The target is a bacterial DUF669 domain-containing protein; the sequence shown may represent a single domain of it. The binding site spans helical, strand and loop residues, and the binder is a 79-residue minibinder with three helices.

Target sequence: MTLNNNQFERELGWDDEIQDDGEDFIILKPGNYDFVVKKFERGRFDGSEKMPACNMALVTITVEDPDTGRQVDVQNRILLHRKTEWTISAFFASLGMKKKGEKIKPQWNMIVGKVGKCKIKNREYNGNLYNEVDKFYRKEEEVVNQQASWGF

Starting binder: EEVTEEEENELFDELLELASEVYDNYDDPEADELASRAMRILFYFVFEGEDEEDEEERIAYYNMARELVDMLKQFLADN

The two are predicted to dock like this:
């Protein structure tokens, strides 16, 4: 009980109970989705040759897979730096919290539960497919795309 | 063809400046689409490119960035 490093490396006895079914991972068809902001965490980007160290928003959105009806989480990393300020603008515009040309102070504490529309694409990385947000639509662009893009 | 790290860094900085200008100053679906493409390339170079062992993938992203810079410049020239 006191040795945490043994939790996953012990054999199972014949009478041990099991519950883990493995995890389901859903690859979404590329296209447009309604999303809800599920989670926000404050993070830190450590820097690279291309970008200095800076704060980073870790945003999880949820979309529904129309084929299965299941919720699918997609994580987004947003750098808080002047060079990438427009990416913050695009995200807040998708939530209806920023209009074009408006100067705002981002209210990160208010984004959970906000809704928007996005385009999802698949990204291959190390032989695995991942869902990724290709584009966050402005609320104004969202209205236009509803009429033209989603074919309902 | 080989691309120096300095050339890649210069292209990355240029891409960000142009994408910011296009996104901030134009209320236009094409401007938003171009900025969206820049965001995808930014994600690669900032979060994945330093760990990228596949040189063909790295060169492909560099070429996409070059093409996008040209498209951003053309957009600004036309508008």
């Amino acid at each position: 009980m006191t040795l945490n490093n043994n939790q996953f490396e012990r054999e199972l006895g014949w009478d041990d109970e099991i519950q883990d079914d493995g995890e389901d991972f859903i690859i979404l068809k590329p296209g447009n989705y309604d999303f809800v902001v599920k989670k926000f965490e404050r993070g830190r980007f450590d820097g690279s040759e291309k970008m200095p160290a800076c704060n980073m928003a870790l945003v999880t959105i949820t979309v529904e897979d129309p084929d299965t009806g299941r919720q699918v989480d997609v994580q987004n990393r947003i750098l808080l730096h002047r060079k990438t300020e427009w990416t913050i603008s695009a995200f807040f515009a998708s939530l209806g919290m920023k209009k074009k040309g408006e100067k705002i102070k981002p209210q990160w504490n208010m984004i959970v539960g906000k809704v928007g529309k996005c385009k999802i694409k698949n990204r291959e990385y190390n032989g695995n497919l991942y869902n990724e947000v290709d584009k966050f639509y402005r609320k104004e662009e969202e209205v236009v795309n509803q009429q033209a893009s989603w074919g309902f | 063809e080989e691309v120096t790290e300095e050339e890649e860094n210069e292209l990355f900085d240029e891409l960000l400046e142009l994408a910011s200008e296009v996104y901030d100053n134009y209320d236009d679906p094409e401007a938003d689409e171009l900025a969206s493409r820049a965001m995808r390339i930014l994600f690669y170079f900032v979060f994945e490119g330093e760990d990228e062992e596949d040189e063909e993938e790295r060169i492909a992203y560099y070429n996409m960035a070059r093409e996008l810079v040209d498209m951003l410049k053309q957009f600004l020239a036309d508008n």

Helices 1 and 2 of the binder form most of the starting interface, running from target loop residues E49, K50 and M51 past W86 to K100, K135 and R138. All structures and outcomes here are computed predictions, not assay measurements.

Round 1 makes the swap A35D in helix 2, and predicted binding is about equal to that of the starting design. Alanine and aspartate both rest against target W86. The added carboxylate finds no charged partner and appears merely to be tolerated, so the start remains the running best.

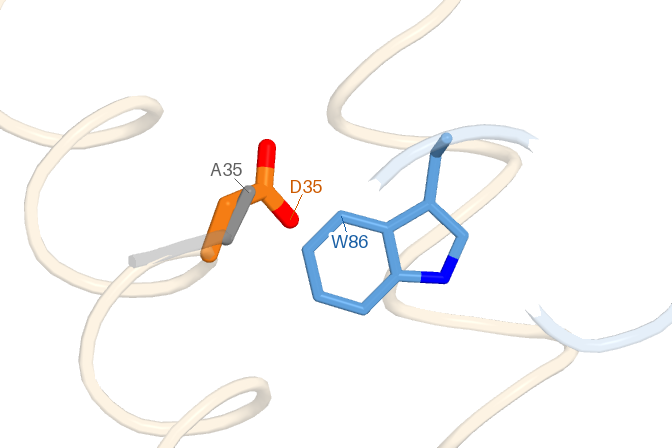
A35D beside target W86, with the old side chain in gray, the new one in orange and target residues in blue. Throughout, dashed lines are the polar contacts of just the one model drawn; the discussion ignores those that don't recur across predictions.

Given D32S, S36L and V46I in round 2, the model expects diminished binding. Binder position 32 trades a salt bridge with target R138 for a hydrogen bond, L36 still meets target K135, and I46 retains the valine's contacts with target F45, M51 and L79. The salt bridge from binder D13 to target K83 also disappears. Weaker charge pairing may be responsible, but no swap is isolated, and none is kept.

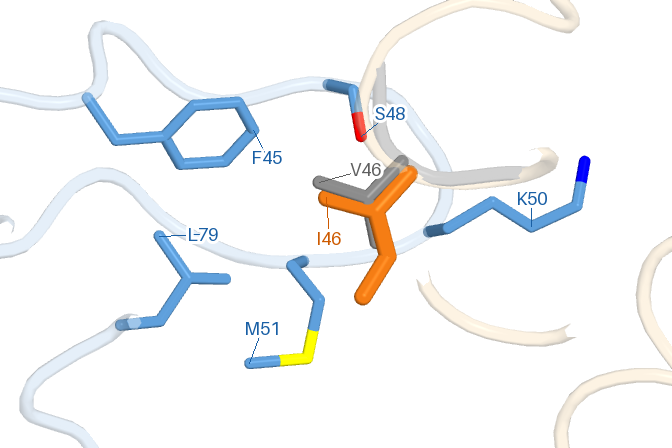
V46I with target F45, S48, K50, M51 and L79.

In round 3, variant R40E is predicted to be an improved binder. The arginine in helix 2 sits near target K121, positive against positive, whereas the glutamate forms a salt bridge with that lysine. Turning repulsion into attraction probably explains the gain, and this variant becomes the running best.

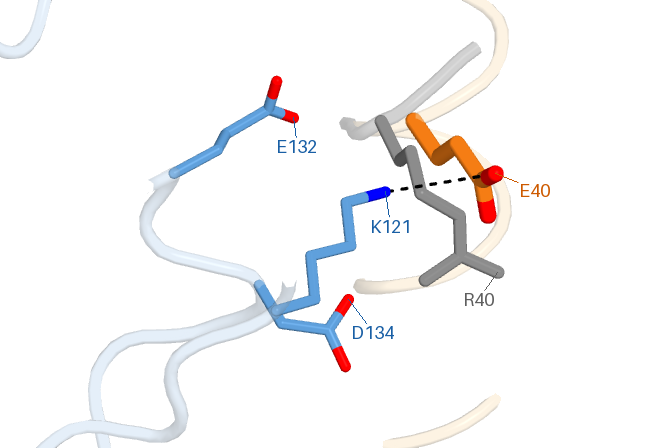
R40E with target K121, E132 and D134.

With F12V introduced in round 4, predicted affinity falls. The phenylalanine in helix 1 lies against target K50 and M51, while valine reaches only K50. A large ring seems suited to covering both the lysine's aliphatic stem and the methionine. F12 stays.

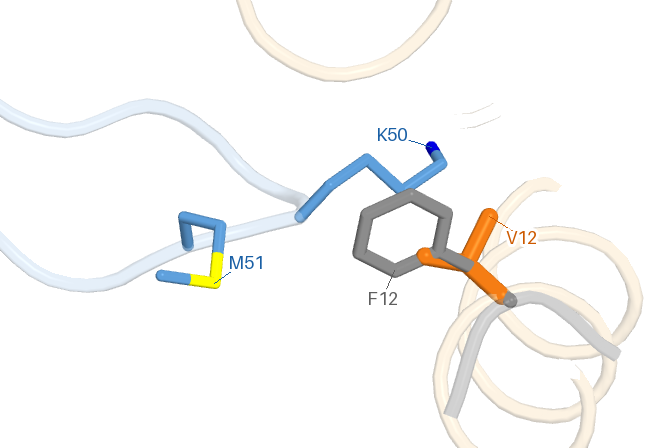
F12V with target K50 and M51.

Round 5 combines L42S, F45T and F47V, and the prediction is worse than for the running best. On binder helix 2, S42 loses the leucine's contact with target T84, and T45 only grazes target K50. V47 still meets target F45 and L79 but falls short of M56 and R77. Each swap removes nonpolar surface, a plausible shared cause, and the set is discarded.

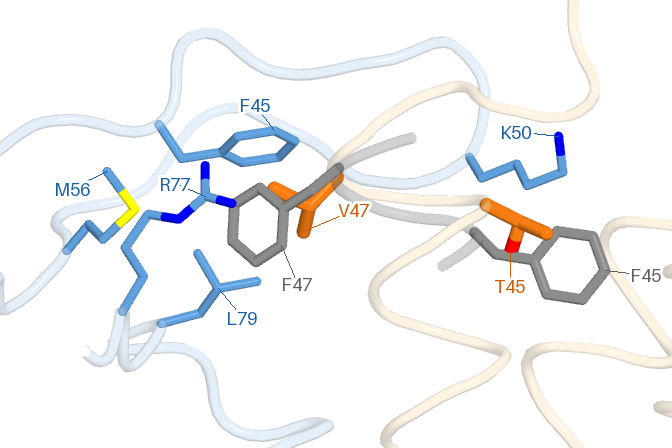
F47V and F45T with target F45, K50, M56, R77 and L79.

Given D13S and E33P in round 6, the model expects greatly diminished binding. Binder D13 and E33 form salt bridges with target K83 and K135, respectively, and their replacements scarcely reach these lysines. The bridge from binder D32 to target R138 is lost too. Removing the acids probably hurts, and proline may also disturb helix 2. Neither swap is retained.

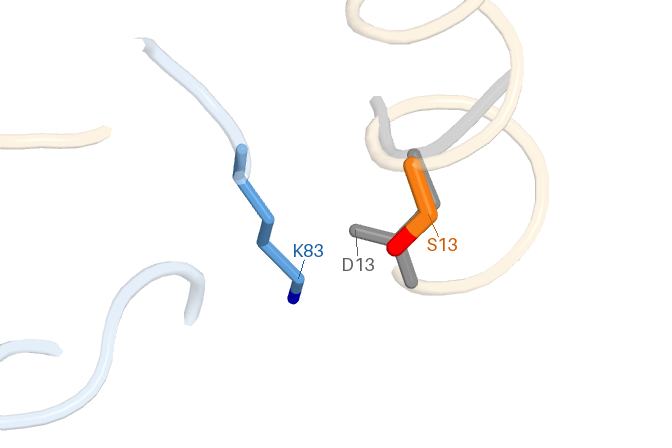
D13S with target K83.

In round 7, the variant carrying D32Q and V46M is predicted to be a severely compromised binder. Neutral Q32 makes only glancing contact with target K135 and R138, where aspartate had paired with R138. M46 meets target M51 and L79 but loses target F45. As in round 2, positions 32 and 46 change together, so their effects cannot be separated. The running best stands.

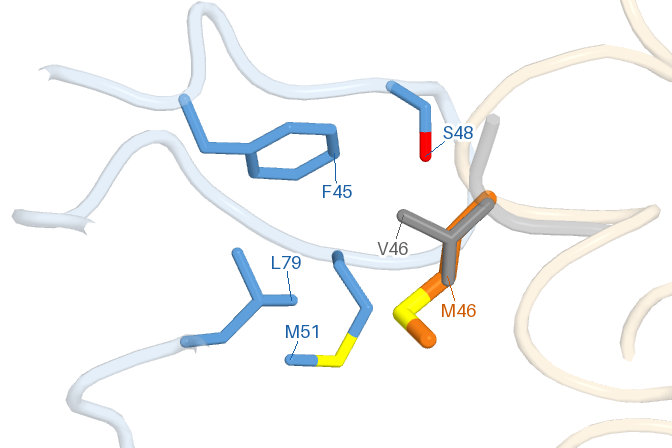
V46M with target F45, S48, M51 and L79.

With F12Q and Y26H introduced in round 8, predicted affinity drops sharply. Like valine before it, Q12 touches target K50 but not M51. In the binder loop, H26 preserves the backbone hydrogen bond to target K100, as a side-chain change readily can. Position 12 is therefore the likelier cause, although both swaps are set aside.

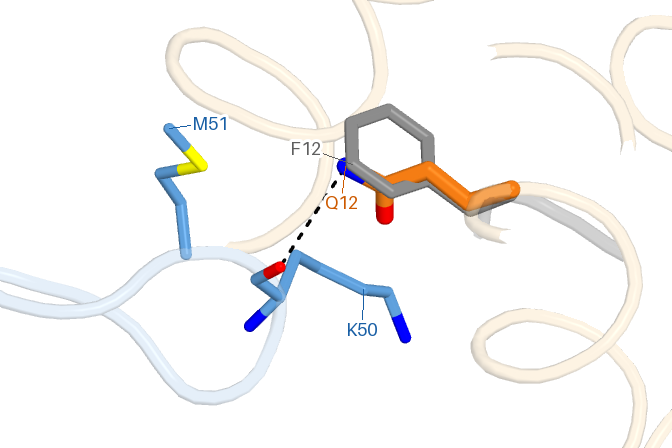
F12Q with target K50 and M51.

Round 9 makes the swap D51T, and predicted binding is equivalent to that of the running best. At the end of helix 2, neither side chain holds a stable contact with the target, which is consistent with the neutral result. The swap is not adopted in this round.

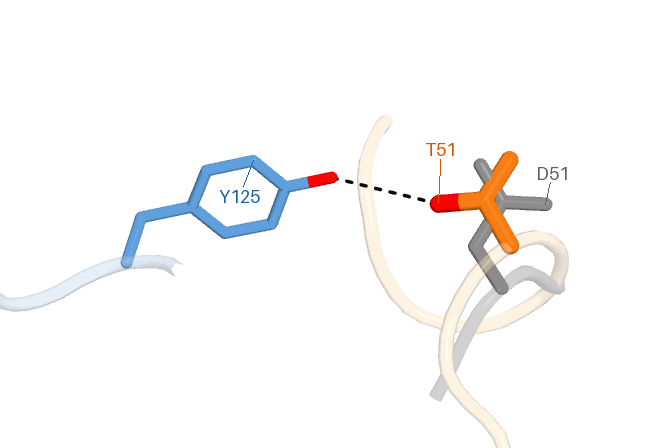
D51T near target Y125.

Given E5L and F43N in round 10, the model expects improved binding. Leucine in helix 1 lies against target E49, replacing a glutamate whose charge opposed it. N43 gives up the phenylalanine's contacts with target R77 and R123 and only brushes target E132. Relief of repulsion may contribute, as may a polar side chain amid charged neighbors, but the credit cannot be divided. Both swaps enter the running best.

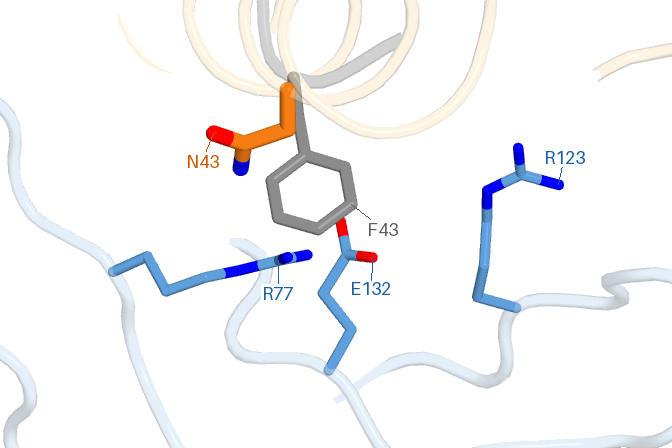
F43N with target R77, R123 and E132.

In round 11, variant N43M is predicted to be a much poorer binder. The asparagine's marginal contact with target E132 vanishes, and methionine finds no lasting partner. Binder A38 and L42 also lose touch with target W86 and T84. A larger nonpolar residue here may seat helix 2 less well, though the local contacts do not explain so large a loss. N43 stays.

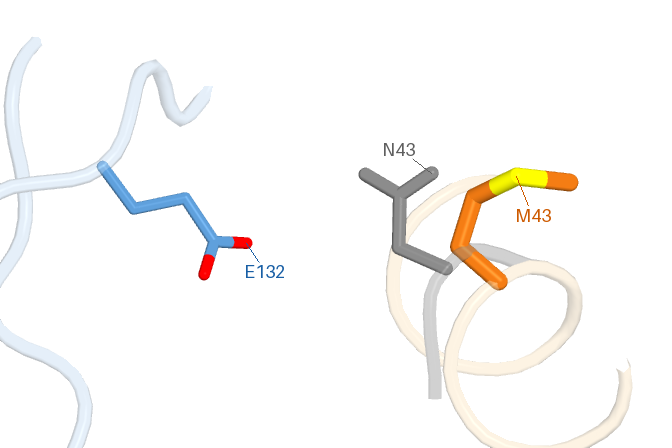
N43M near target E132.

With F12L, F45L and E50P introduced in round 12, predicted affinity falls steeply. Binder L12 loses target M51, while L45 still meets target K50. Proline abolishes the contacts of binder E50 with target S48 and E49, including a hydrogen bond to the E49 backbone. The combined effect is probably a looser grip on this target loop, and none of the swaps is kept.

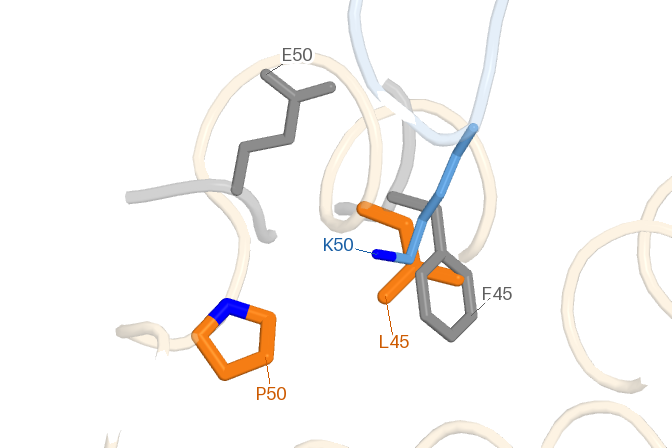
E50P and F45L near target K50, with the old binder superimposed on the new pose.

Round 13 makes the swap E8Y, and the prediction is far worse than for the running best. Tyrosine in helix 1 still lies along target K50 but cannot form the glutamate's salt bridge, and the hydrogen bond from binder N9 to K50 goes as well. These polar links apparently outweigh the acid's unfavorable proximity to target E49. E8 is retained.

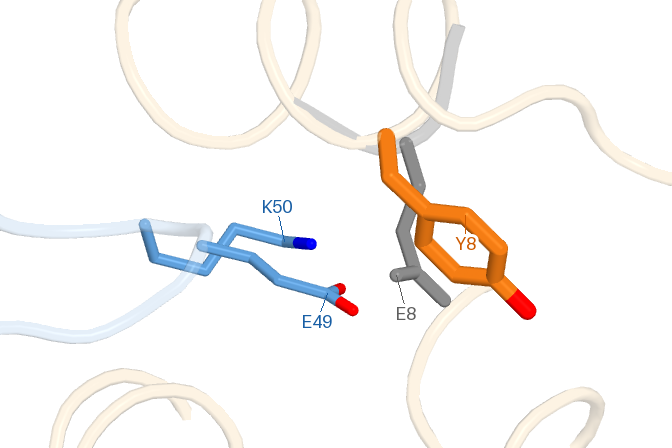
E8Y with target E49 and K50.

Given L16I and A19E in round 14, the model expects markedly diminished binding. Binder I16 still touches target K83, and E19 still touches target W86, but binder S20 and A35 lose contact with that tryptophan. A longer, charged residue may crowd the ring, or the β-branched isoleucine may suit helix 1 poorly. The pair is dropped.

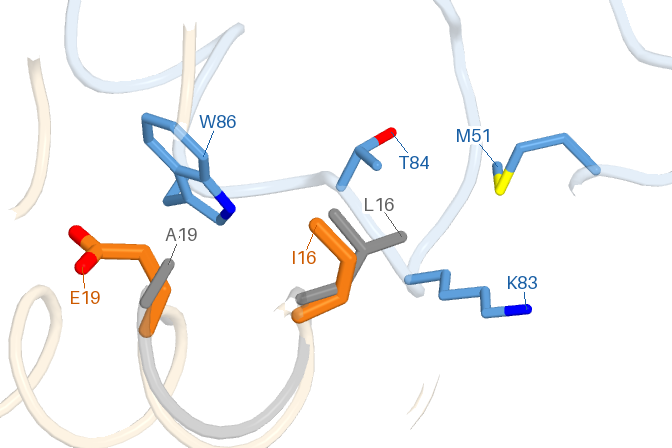
L16I and A19E with target M51, K83, T84 and W86.

In round 15, the variant carrying Y26F and S36D is predicted to bind about as well as the running best. Binder F26 keeps the backbone hydrogen bond to target K100, and D36 adds a salt bridge to the serine's existing contact with target K135. The bridge brings no evident benefit, perhaps because binder E33 already pairs with this lysine. The running best is unchanged.

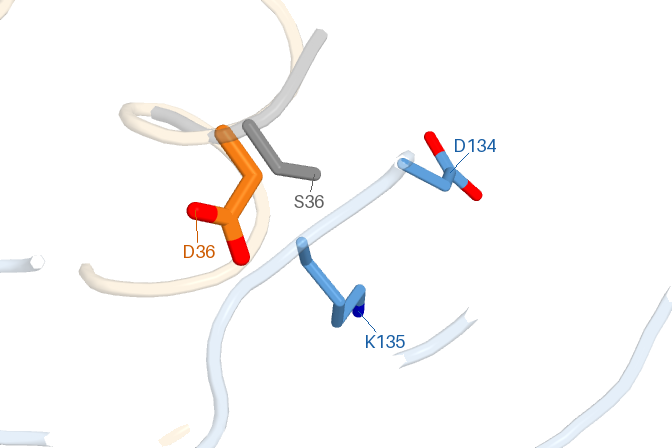
S36D with target D134 and K135.

With M39A, D51T and E52D introduced in round 16, predicted affinity rises. Binder A39 only skims target W86 and T87, against which methionine had rested. T51 now hydrogen bonds to target Y125, while D52, in the following loop, loses the glutamate's faint contact with it. Because D51T alone was neutral in round 9, its new bond may depend on the other changes made since. Less bulk beside W86 could also help, but no swap is isolated. All three are carried forward.

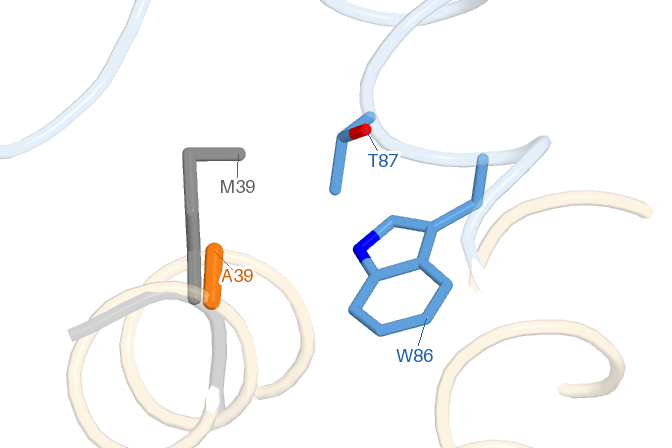
M39A with target W86 and T87.

The round 16 variant is the best design overall. It carries E5L, M39A, R40E, F43N, D51T and E52D, and is predicted to bind far better than the start, with a confidently modelled interface.

Final binder: EEVTLEEENELFDELLELASEVYDNYDDPEADELASRAAEILNYFVFEGETDEDEEERIAYYNMARELVDMLKQFLADN

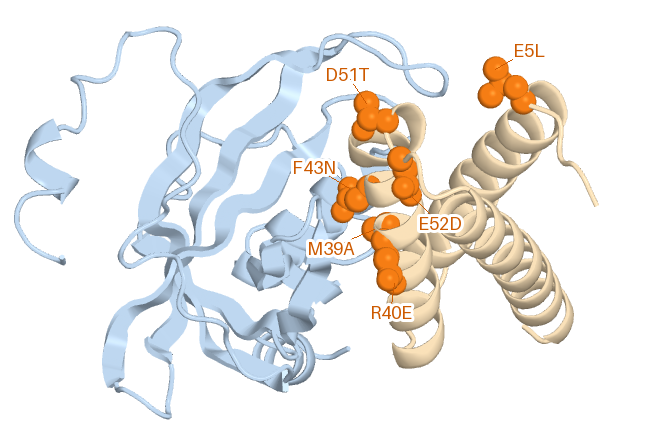
The final complex, with the target in pale blue, the binder in pale orange and side chains that differ from the start as orange spheres.

For this target, the predictions favor acids facing its basic residues and well-fitted nonpolar groups between them. The clearest support, from single swaps, is for binder E8 at target K50, binder E40 at target K121, the ring of binder F12 across target K50 and M51, and asparagine over methionine at binder position 43.

Combined swaps suggest keeping binder D13, D32 and E33, which pair with target K83, R138 and K135, respectively. They likewise favor binder V46 and F47 in the hydrophobic patch around target F45 and L79, and binder F45 and E50 along the target loop that bears K50. Around target W86, the best model uses alanines at binder positions 19 and 39 together with L16 and Y23, the last of which is never varied. Binder L5 beside target E49 and the hydrogen bond from binder T51 to target Y125 each arrive within a favorable combination.

The predictions argue against placing a positive charge near target K121, shrinking binder F12 or removing established salt bridges. Prolines at binder positions 33 and 50 appear only in poorly rated variants, and adding an acid at position 35 or 36 brings no predicted gain.